Exploring a minibinder interface on a flavodoxin-like protein

Target, a flavodoxin-like domain-containing protein from a Spirochaetales bacterium: MSKGLIVYVTRTGHARELAQSLGQQLDYPVAEIKDLVSRTGFLGWLRSGSQAARKLATPISDPEADLTQASTVILVQPVWASGVVPPMRTWLENHRSELSHKKIALLNSHLGSPLERLKIAFENEFFPLTAFEGIKTHASETEKQQKITSFIEALQNQTD

Starting minibinder, 81 residues: DEEEEISEYVEELMEAMIEYLEDKGDKESAKIMKELLKKFKKGIENGEDLEDLLFELNEDFKAYFKDREESFDDFLYKISQ

Predicted complex (target, then binder):
Amino acid sequence: MSKGLIVYVTRTGHARELAQSLGQQLDYPVAEIKDLVSRTGFLGWLRSGSQAARKLATPISDPEADLTQASTVILVQPVWASGVVPPMRTWLENHRSELSHKKIALLNSHLGSPLERLKIAFENEFFPLTAFEGIKTHASETEKQQKITSFIEALQNQTD
Amino acid sequence: DEEEEISEYVEELMEAMIEYLEDKGDKESAKIMKELLKKFKKGIENGEDLEDLLFELNEDFKAYFKDREESFDDFLYKISQ
């Protein structure tokens, strides 16, 4: 029986791969937050960064994930302009009260973004983070696995 | 500052593009991308309007991808591996 839930947002599929790997290792169900905004091309990529920097929430198709049985929720996202991506922001706002007493962790896929600002902003706006990590998308598989292992250890070594 | 965050976001992308092209041994394409990044950074340094710089960069990217089988999204996917 699962004690956790993994939700993710993805643009290119990388966050899905991370979320699925994490779900297999933890035996947690995995759900996709579907982004309803088209973000293709360079202009779509720029708009994505602008929206994240402006802290905008954009329309989603909310997954039918059961939060009542999860004491831990893991968020997996790409990083756009060092921000919480707009579809993730929407999901967090929709479920804020349900999440307020759970352990929250954030795993990020990025191209080399500085992550300290993102962690501070997330904790100020939403919840304290039990675990926080970033994985560069072009990192070796060994480095990616080391980061995932460290993330899981941080999550499992926290006392309730 | 939103403008600073956007300029950093663009520079991070272009640096990742250059690194990828160099790793693949495509020195000609890497040189082109380096010149585009240099032009963008100089415009920022000179205080030029960010929207104008992004428009110019978009036009330069369109020219870059025009004769290539790889689109911007294809390239983005590859550097996000």

The site centers on a target helix bearing F42, W45, L46 and G49, with loops around R11, W80, L111 and H138 nearby. The binder meets it with helices 1 (including positions 2–19), 3 (54–61) and 4 (72–79), plus its tail. All structures and binding changes here are predicted, not measured.

Each step mutates the binder and compares it with the reference, the best design so far. Mutated residues are always the binder's, and the partners they touch are the target's.

Step 1. What do L13M, L57Y and I79E do to the starting design? L13 packs on target W45 and L57 on F42, while the backbone of I79 hydrogen-bonds to T137.

Result: The variant ranks far lower, with no reliable placement on the target. Larger or more flexible replacements may disturb the packing, but no single mutation can be blamed.

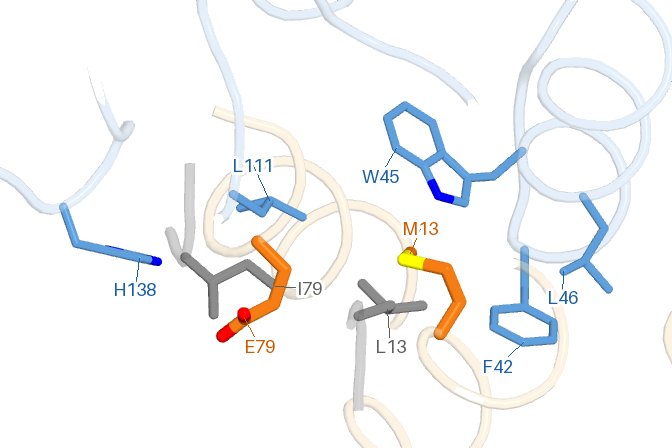
L13M and I79E near target W45, L111 and H138, with old side chains gray, new ones orange and target residues blue. Only one of the repeated predictions is pictured each time, with dashes for its possible hydrogen bonds; the text counts only contacts that most of the models share.

Step 2. How do Y9H, Y77R and I79Y fare? Y9 hydrogen-bonds to target W45 and packs on W45, G49, W80 and A81. Y77 rests on T12, and I79 bonds to T137.

Result: They are predicted to weaken binding greatly. H9 keeps only packing on W45 and A81, and Y79 trades its bond for packing on H138. R77 stays on T12 and adds a backbone bond to H14, but its positive charge may sit poorly near target R11.

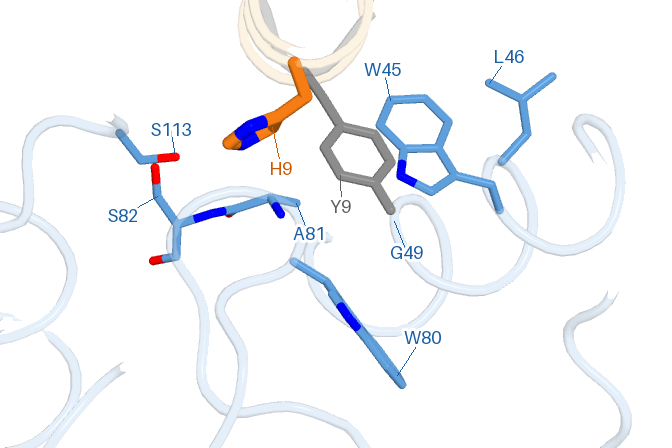
Y9H among target W45, G49, W80 and A81.

Step 3. What about Y9W, L13R and F61W? Y9 and L13 both lie against target W45, and F61 against F42.

Result: A much weaker binder is expected, and its position is uncertain. Bigger rings and a new charge may be hard to fit against this nonpolar patch.

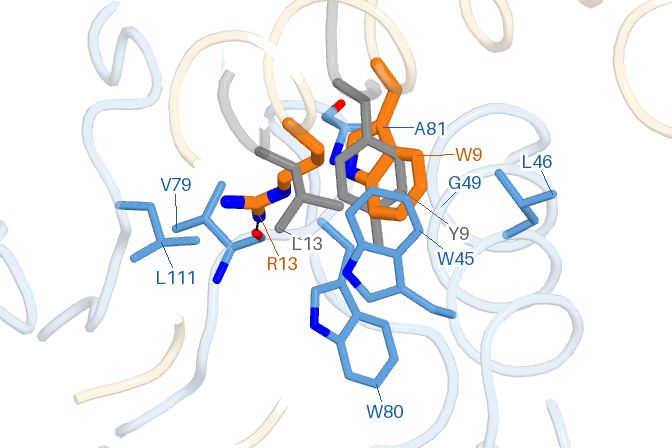
Y9W and L13R near target W45, W80 and L111.

Step 4. What follows from Y9L, E19Q and D73H? Y9 sits between target W45 and W80, and E19 grazes H138. D73 touches T40 and hydrogen-bonds to the G41 backbone.

Result: This design ranks far lower and has no trustworthy bound model. Losing aspartate, a good acceptor for backbone NH groups, is one possible cause.

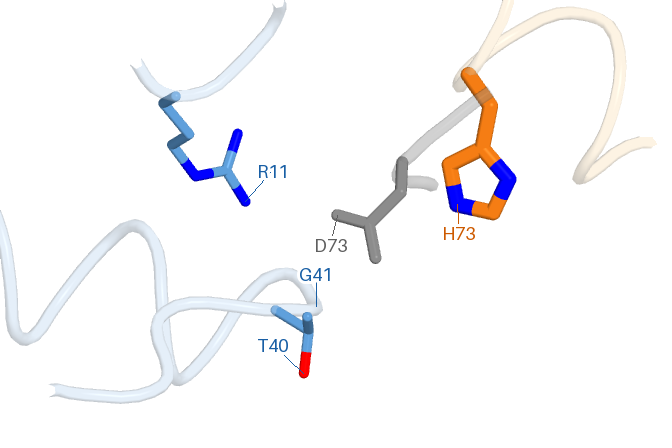
D73H by target R11, T40 and G41, with the variant laid onto the earlier design's pose.

Step 5. Where do E19L, F61R and I79Y lead? E19 only brushes target H138, F61 packs on F42, and the I79 backbone bonds to T137.

Result: They are predicted to diminish binding sharply. L19 finds no steady partner, and Y79 moves onto H138. R61 still reaches F42, but binder L54 and L57 lose L46 and F42, suggesting that the charge unsettles helix 3.

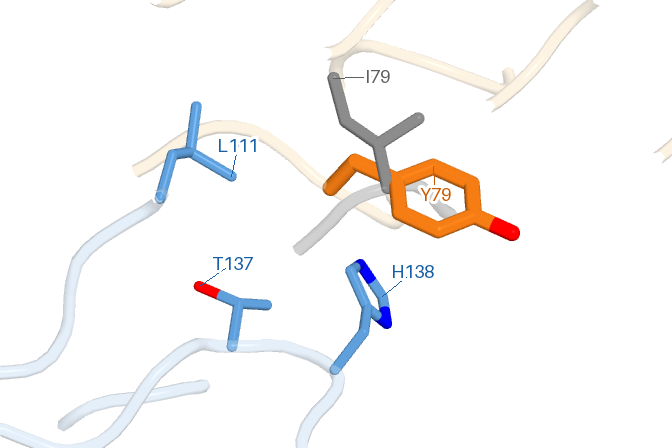
I79Y near target L111, T137 and H138.

Step 6. How does the binder respond to Y9M, L76V and Y77D? Y9 and L76 both pack on target W45, and Y77 on T12.

Result: It ranks far lower. The binder shifts, leaving M9 on W45 and G49, V76 scarcely reaching W45, and D77 against H138. Binder I6 and V10 also lose their packing, so the cost may lie in the overall displacement.

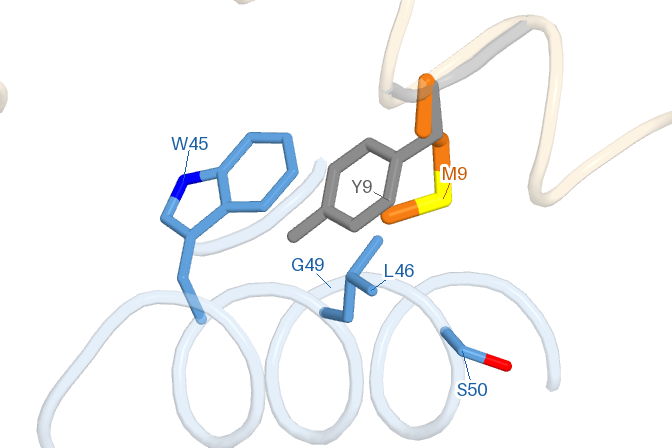
Y9M by target W45, L46 and G49, with the old binder laid onto the new pose.

Step 7. What happens with I6A, E12R and F72Y? I6 packs on target G49 and S50, E12 hydrogen-bonds to S113, and F72 touches G41, F42 and W45.

Result: Predicted binding is far weaker, with no dependable pose. Alanine may be too short to cover G49, and R12 may repel target R117.

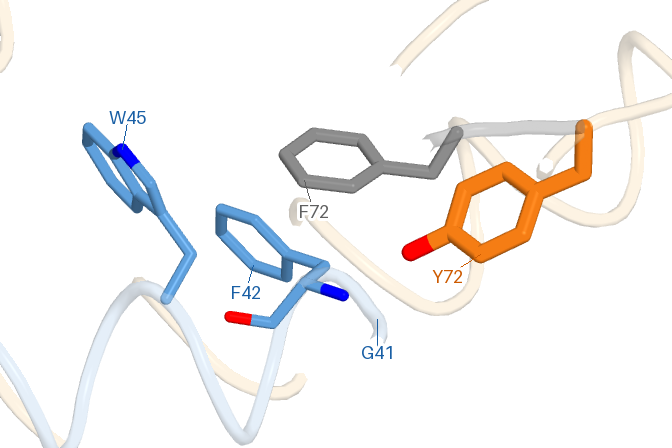
F72Y by target G41, F42 and W45, with the variant laid onto the earlier design's pose.

Step 8. What do N58Y, Y77D and Q81P bring? N58 packs on target F42 and L43, Y77 touches T12, and the Q81 backbone bonds to K144.

Result: They are predicted to strengthen binding, and all three enter the new reference. Y58 packs on F42. D77 forms a salt bridge with R11, touches T40 and hydrogen-bonds to the G41 backbone. P81 nestles against P78, S109 and L111, with a backbone bond to W80. Charge pairing and a rigid tail plausibly help together, although Y77D does not suffice in step 6.

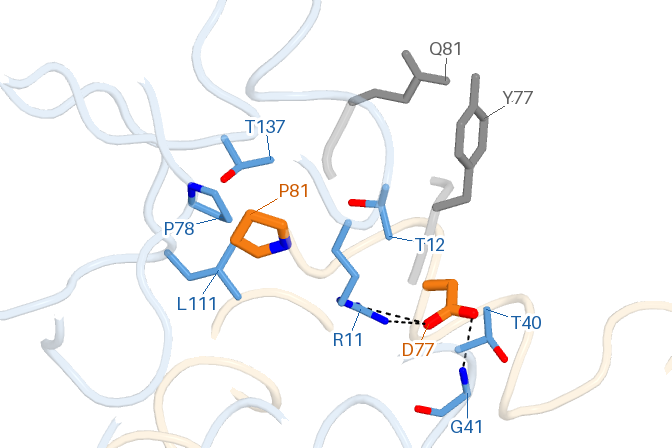
Q81P and Y77D among target R11, G41, P78 and L111, with the old binder laid onto the new pose.

Step 9. How do Y58L, K78L and I79S compare? Y58 packs on target F42, K78 skims H14 and H138, and the I79 backbone now bonds to H138.

Result: The variant ranks far lower. L58 stays on F42, and L78 takes over the backbone bond to H138, which S79 hardly reaches. Isoleucine may help position the end of helix 4, though the contacts change little for so large a drop.

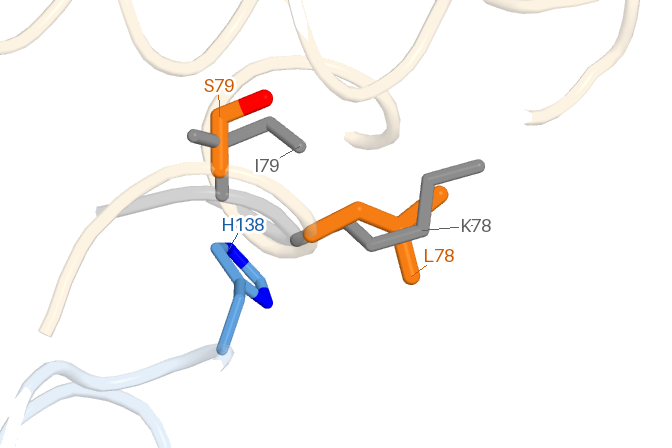
I79S and K78L beside target H138.

Step 10. What comes of E2L, I6T and Y58W? E2 touches target R54, I6 covers G49 and S50, and Y58 meets F42.

Result: This is expected to be a much weaker binder. L2 adds A53 and W58 adds L43, but T6 has no lasting contact, and binder D73 loses G41 and F42. Glycine leaves a hollow that threonine is probably too small to fill.

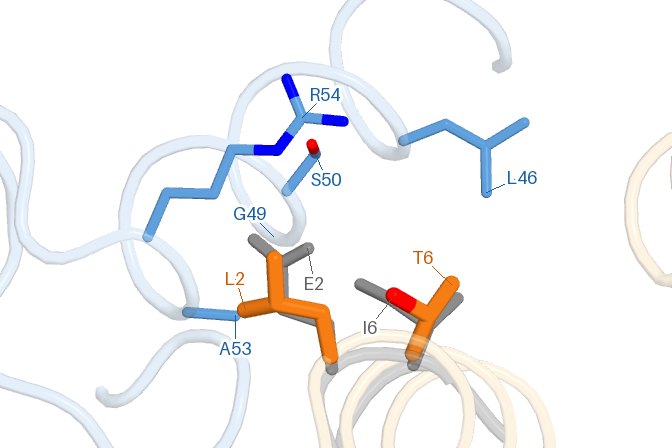
E2L and I6T along target G49, S50, A53 and R54.

Step 11. What is the effect of E5L, Y9N and Y58H? E5 touches target A53, Y9 bonds to W45 and G49 while packing on W80 and A81, and Y58 lies on F42.

Result: The variant ranks about level, so the reference stays. L5 keeps A53, and H58 packs on F42 and L43. N9 touches W45 and hydrogen-bonds to the A81 backbone, which may offset the missing tyrosine.

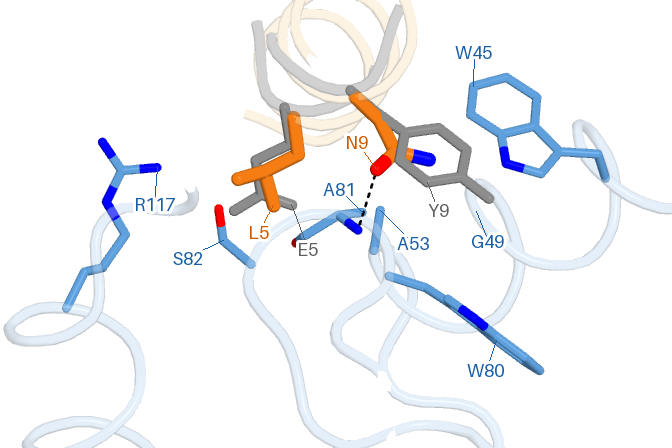
Y9N and E5L near target W45, A53 and A81.

Step 12. How do E2W, L13E and D77E play out? E2 touches target R54, L13 packs on W45, and D77 engages R11, T40 and G41.

Result: They are predicted to weaken binding considerably. W2 stays on R54, while E13 hydrogen-bonds to W45 but brings charge to a nonpolar surface. E77 loses the salt bridge and backbone bond, suggesting that side-chain length matters as well as charge.

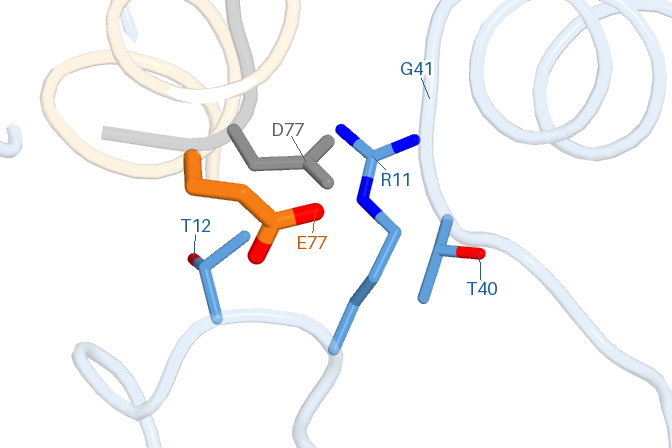
D77E near target R11, T12, T40 and G41.

Step 13. What about V10E, L54I and P81F? V10 packs on target W45, L54 on L46, and P81 on P78, S109 and L111.

Result: The design ranks far lower, and no pose is convincing. Charge beside W45 or excess bulk in proline's niche could be responsible.

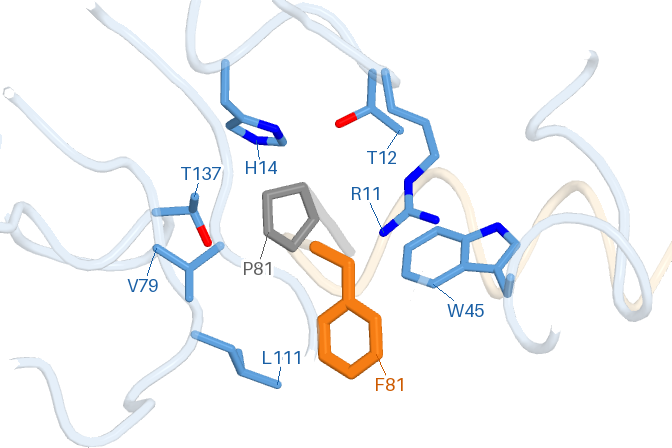
P81F among target R11, W45, V79 and L111.

Step 14. What do E5Q, V10I and L76A do? E5 touches target A53, V10 packs on W45, and L76 on F42 and W45.

Result: Expected binding is much weaker. Q5 gains a bond to the A81 backbone, but I10 slips off W45 and A76 only grazes it. Poorer cover of this tryptophan is a likely cost.

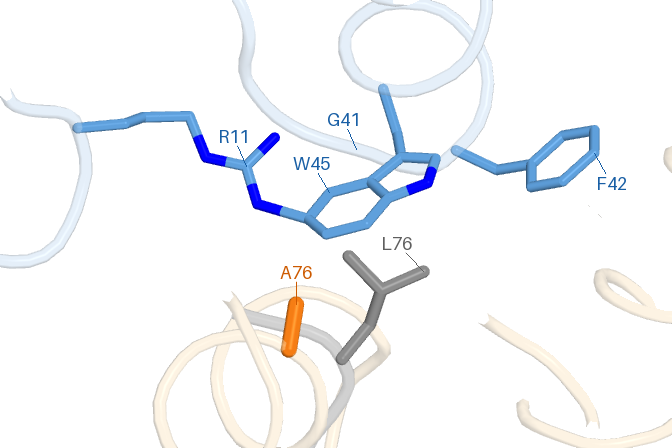
L76A near target R11, F42 and W45.

Step 15. How do I6S, Y9M and D73F fare? I6 covers target G49 and S50, Y9 lies between W45 and W80, and D73 touches G41 and bonds to the F42 backbone.

Result: They are predicted to diminish binding greatly. M9 packs on W45, L46, G49, W80 and A81, but S6 and F73 largely leave the target. Those losses probably explain the drop better than methionine does.

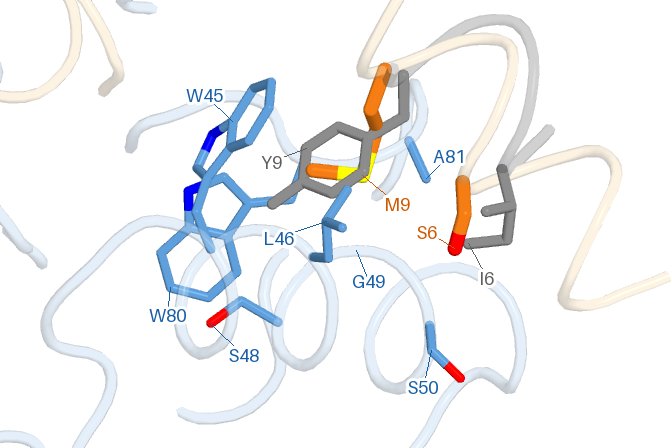
Y9M and I6S by target W45, L46, G49 and S50.

Step 16. What follows from E2Y, Y9M and L76V? E2 touches target R54, Y9 bonds to W45 and G49, and L76 packs on F42 and W45.

Result: They are predicted to boost binding, and all three join the reference. Y2 spans A53 and R54, and V76 retains F42 and W45. M9 gives up tyrosine's hydrogen bonds but keeps its packing and adds L46, plausibly because it is flexible. Y9M and L76V also appear in step 6, so their value seems to depend on their company, here Y2, Y58 and P81.

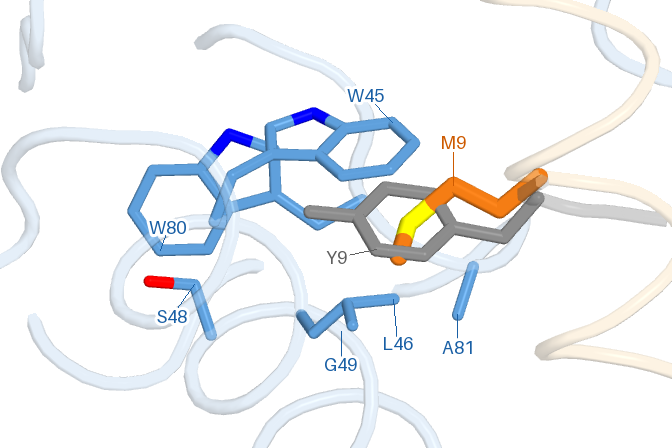
Y9M among target W45, L46, G49, W80 and A81.

The best design carries E2Y, Y9M, N58Y, L76V, Y77D and Q81P. It ranks far higher than the start, and its interface is confidently predicted.

Final sequence: DYEEEISEMVEELMEAMIEYLEDKGDKESAKIMKELLKKFKKGIENGEDLEDLLFELYEDFKAYFKDREESFDDFVDKISP

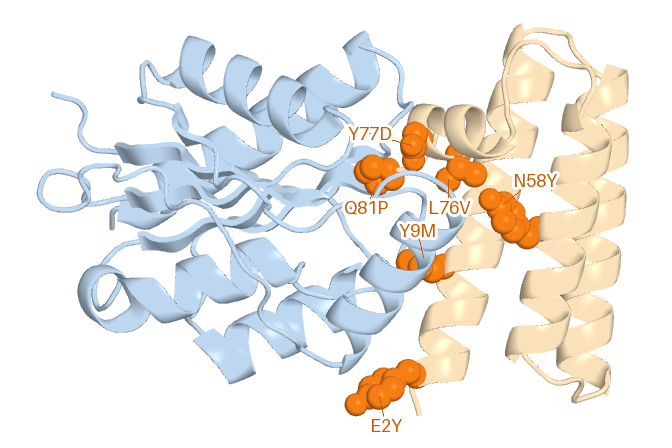
The final complex, with the target pale blue, the binder pale orange and side chains that differ from the start as orange spheres.

What does this target want? Since mutations come in groups, each preference is an inference. The predictions favor nonpolar cover of target F42, W45 and L46, supplied by binder M9, V10, L13, L54, Y58, F72 and V76, with I6 over G49. Position 9 depends on context: methionine suits the best design, while tyrosine and asparagine can also serve. At the rim, Y2 offers a broad ring to target A53 and R54.

They also favor short acidic side chains at binder 73 and 77, facing the target backbone at G41 and F42 and the charge of R11. I79 beside target H138 and a compact proline at 81, against P78 and L111, complete the arrangement.

The predictions argue against small residues at binder 6, charges at 10, 13 or 61, and rings at 73. They likewise disfavor alanine at 76, glutamate or arginine at 77, replacing I79, and a bulky aromatic at 81.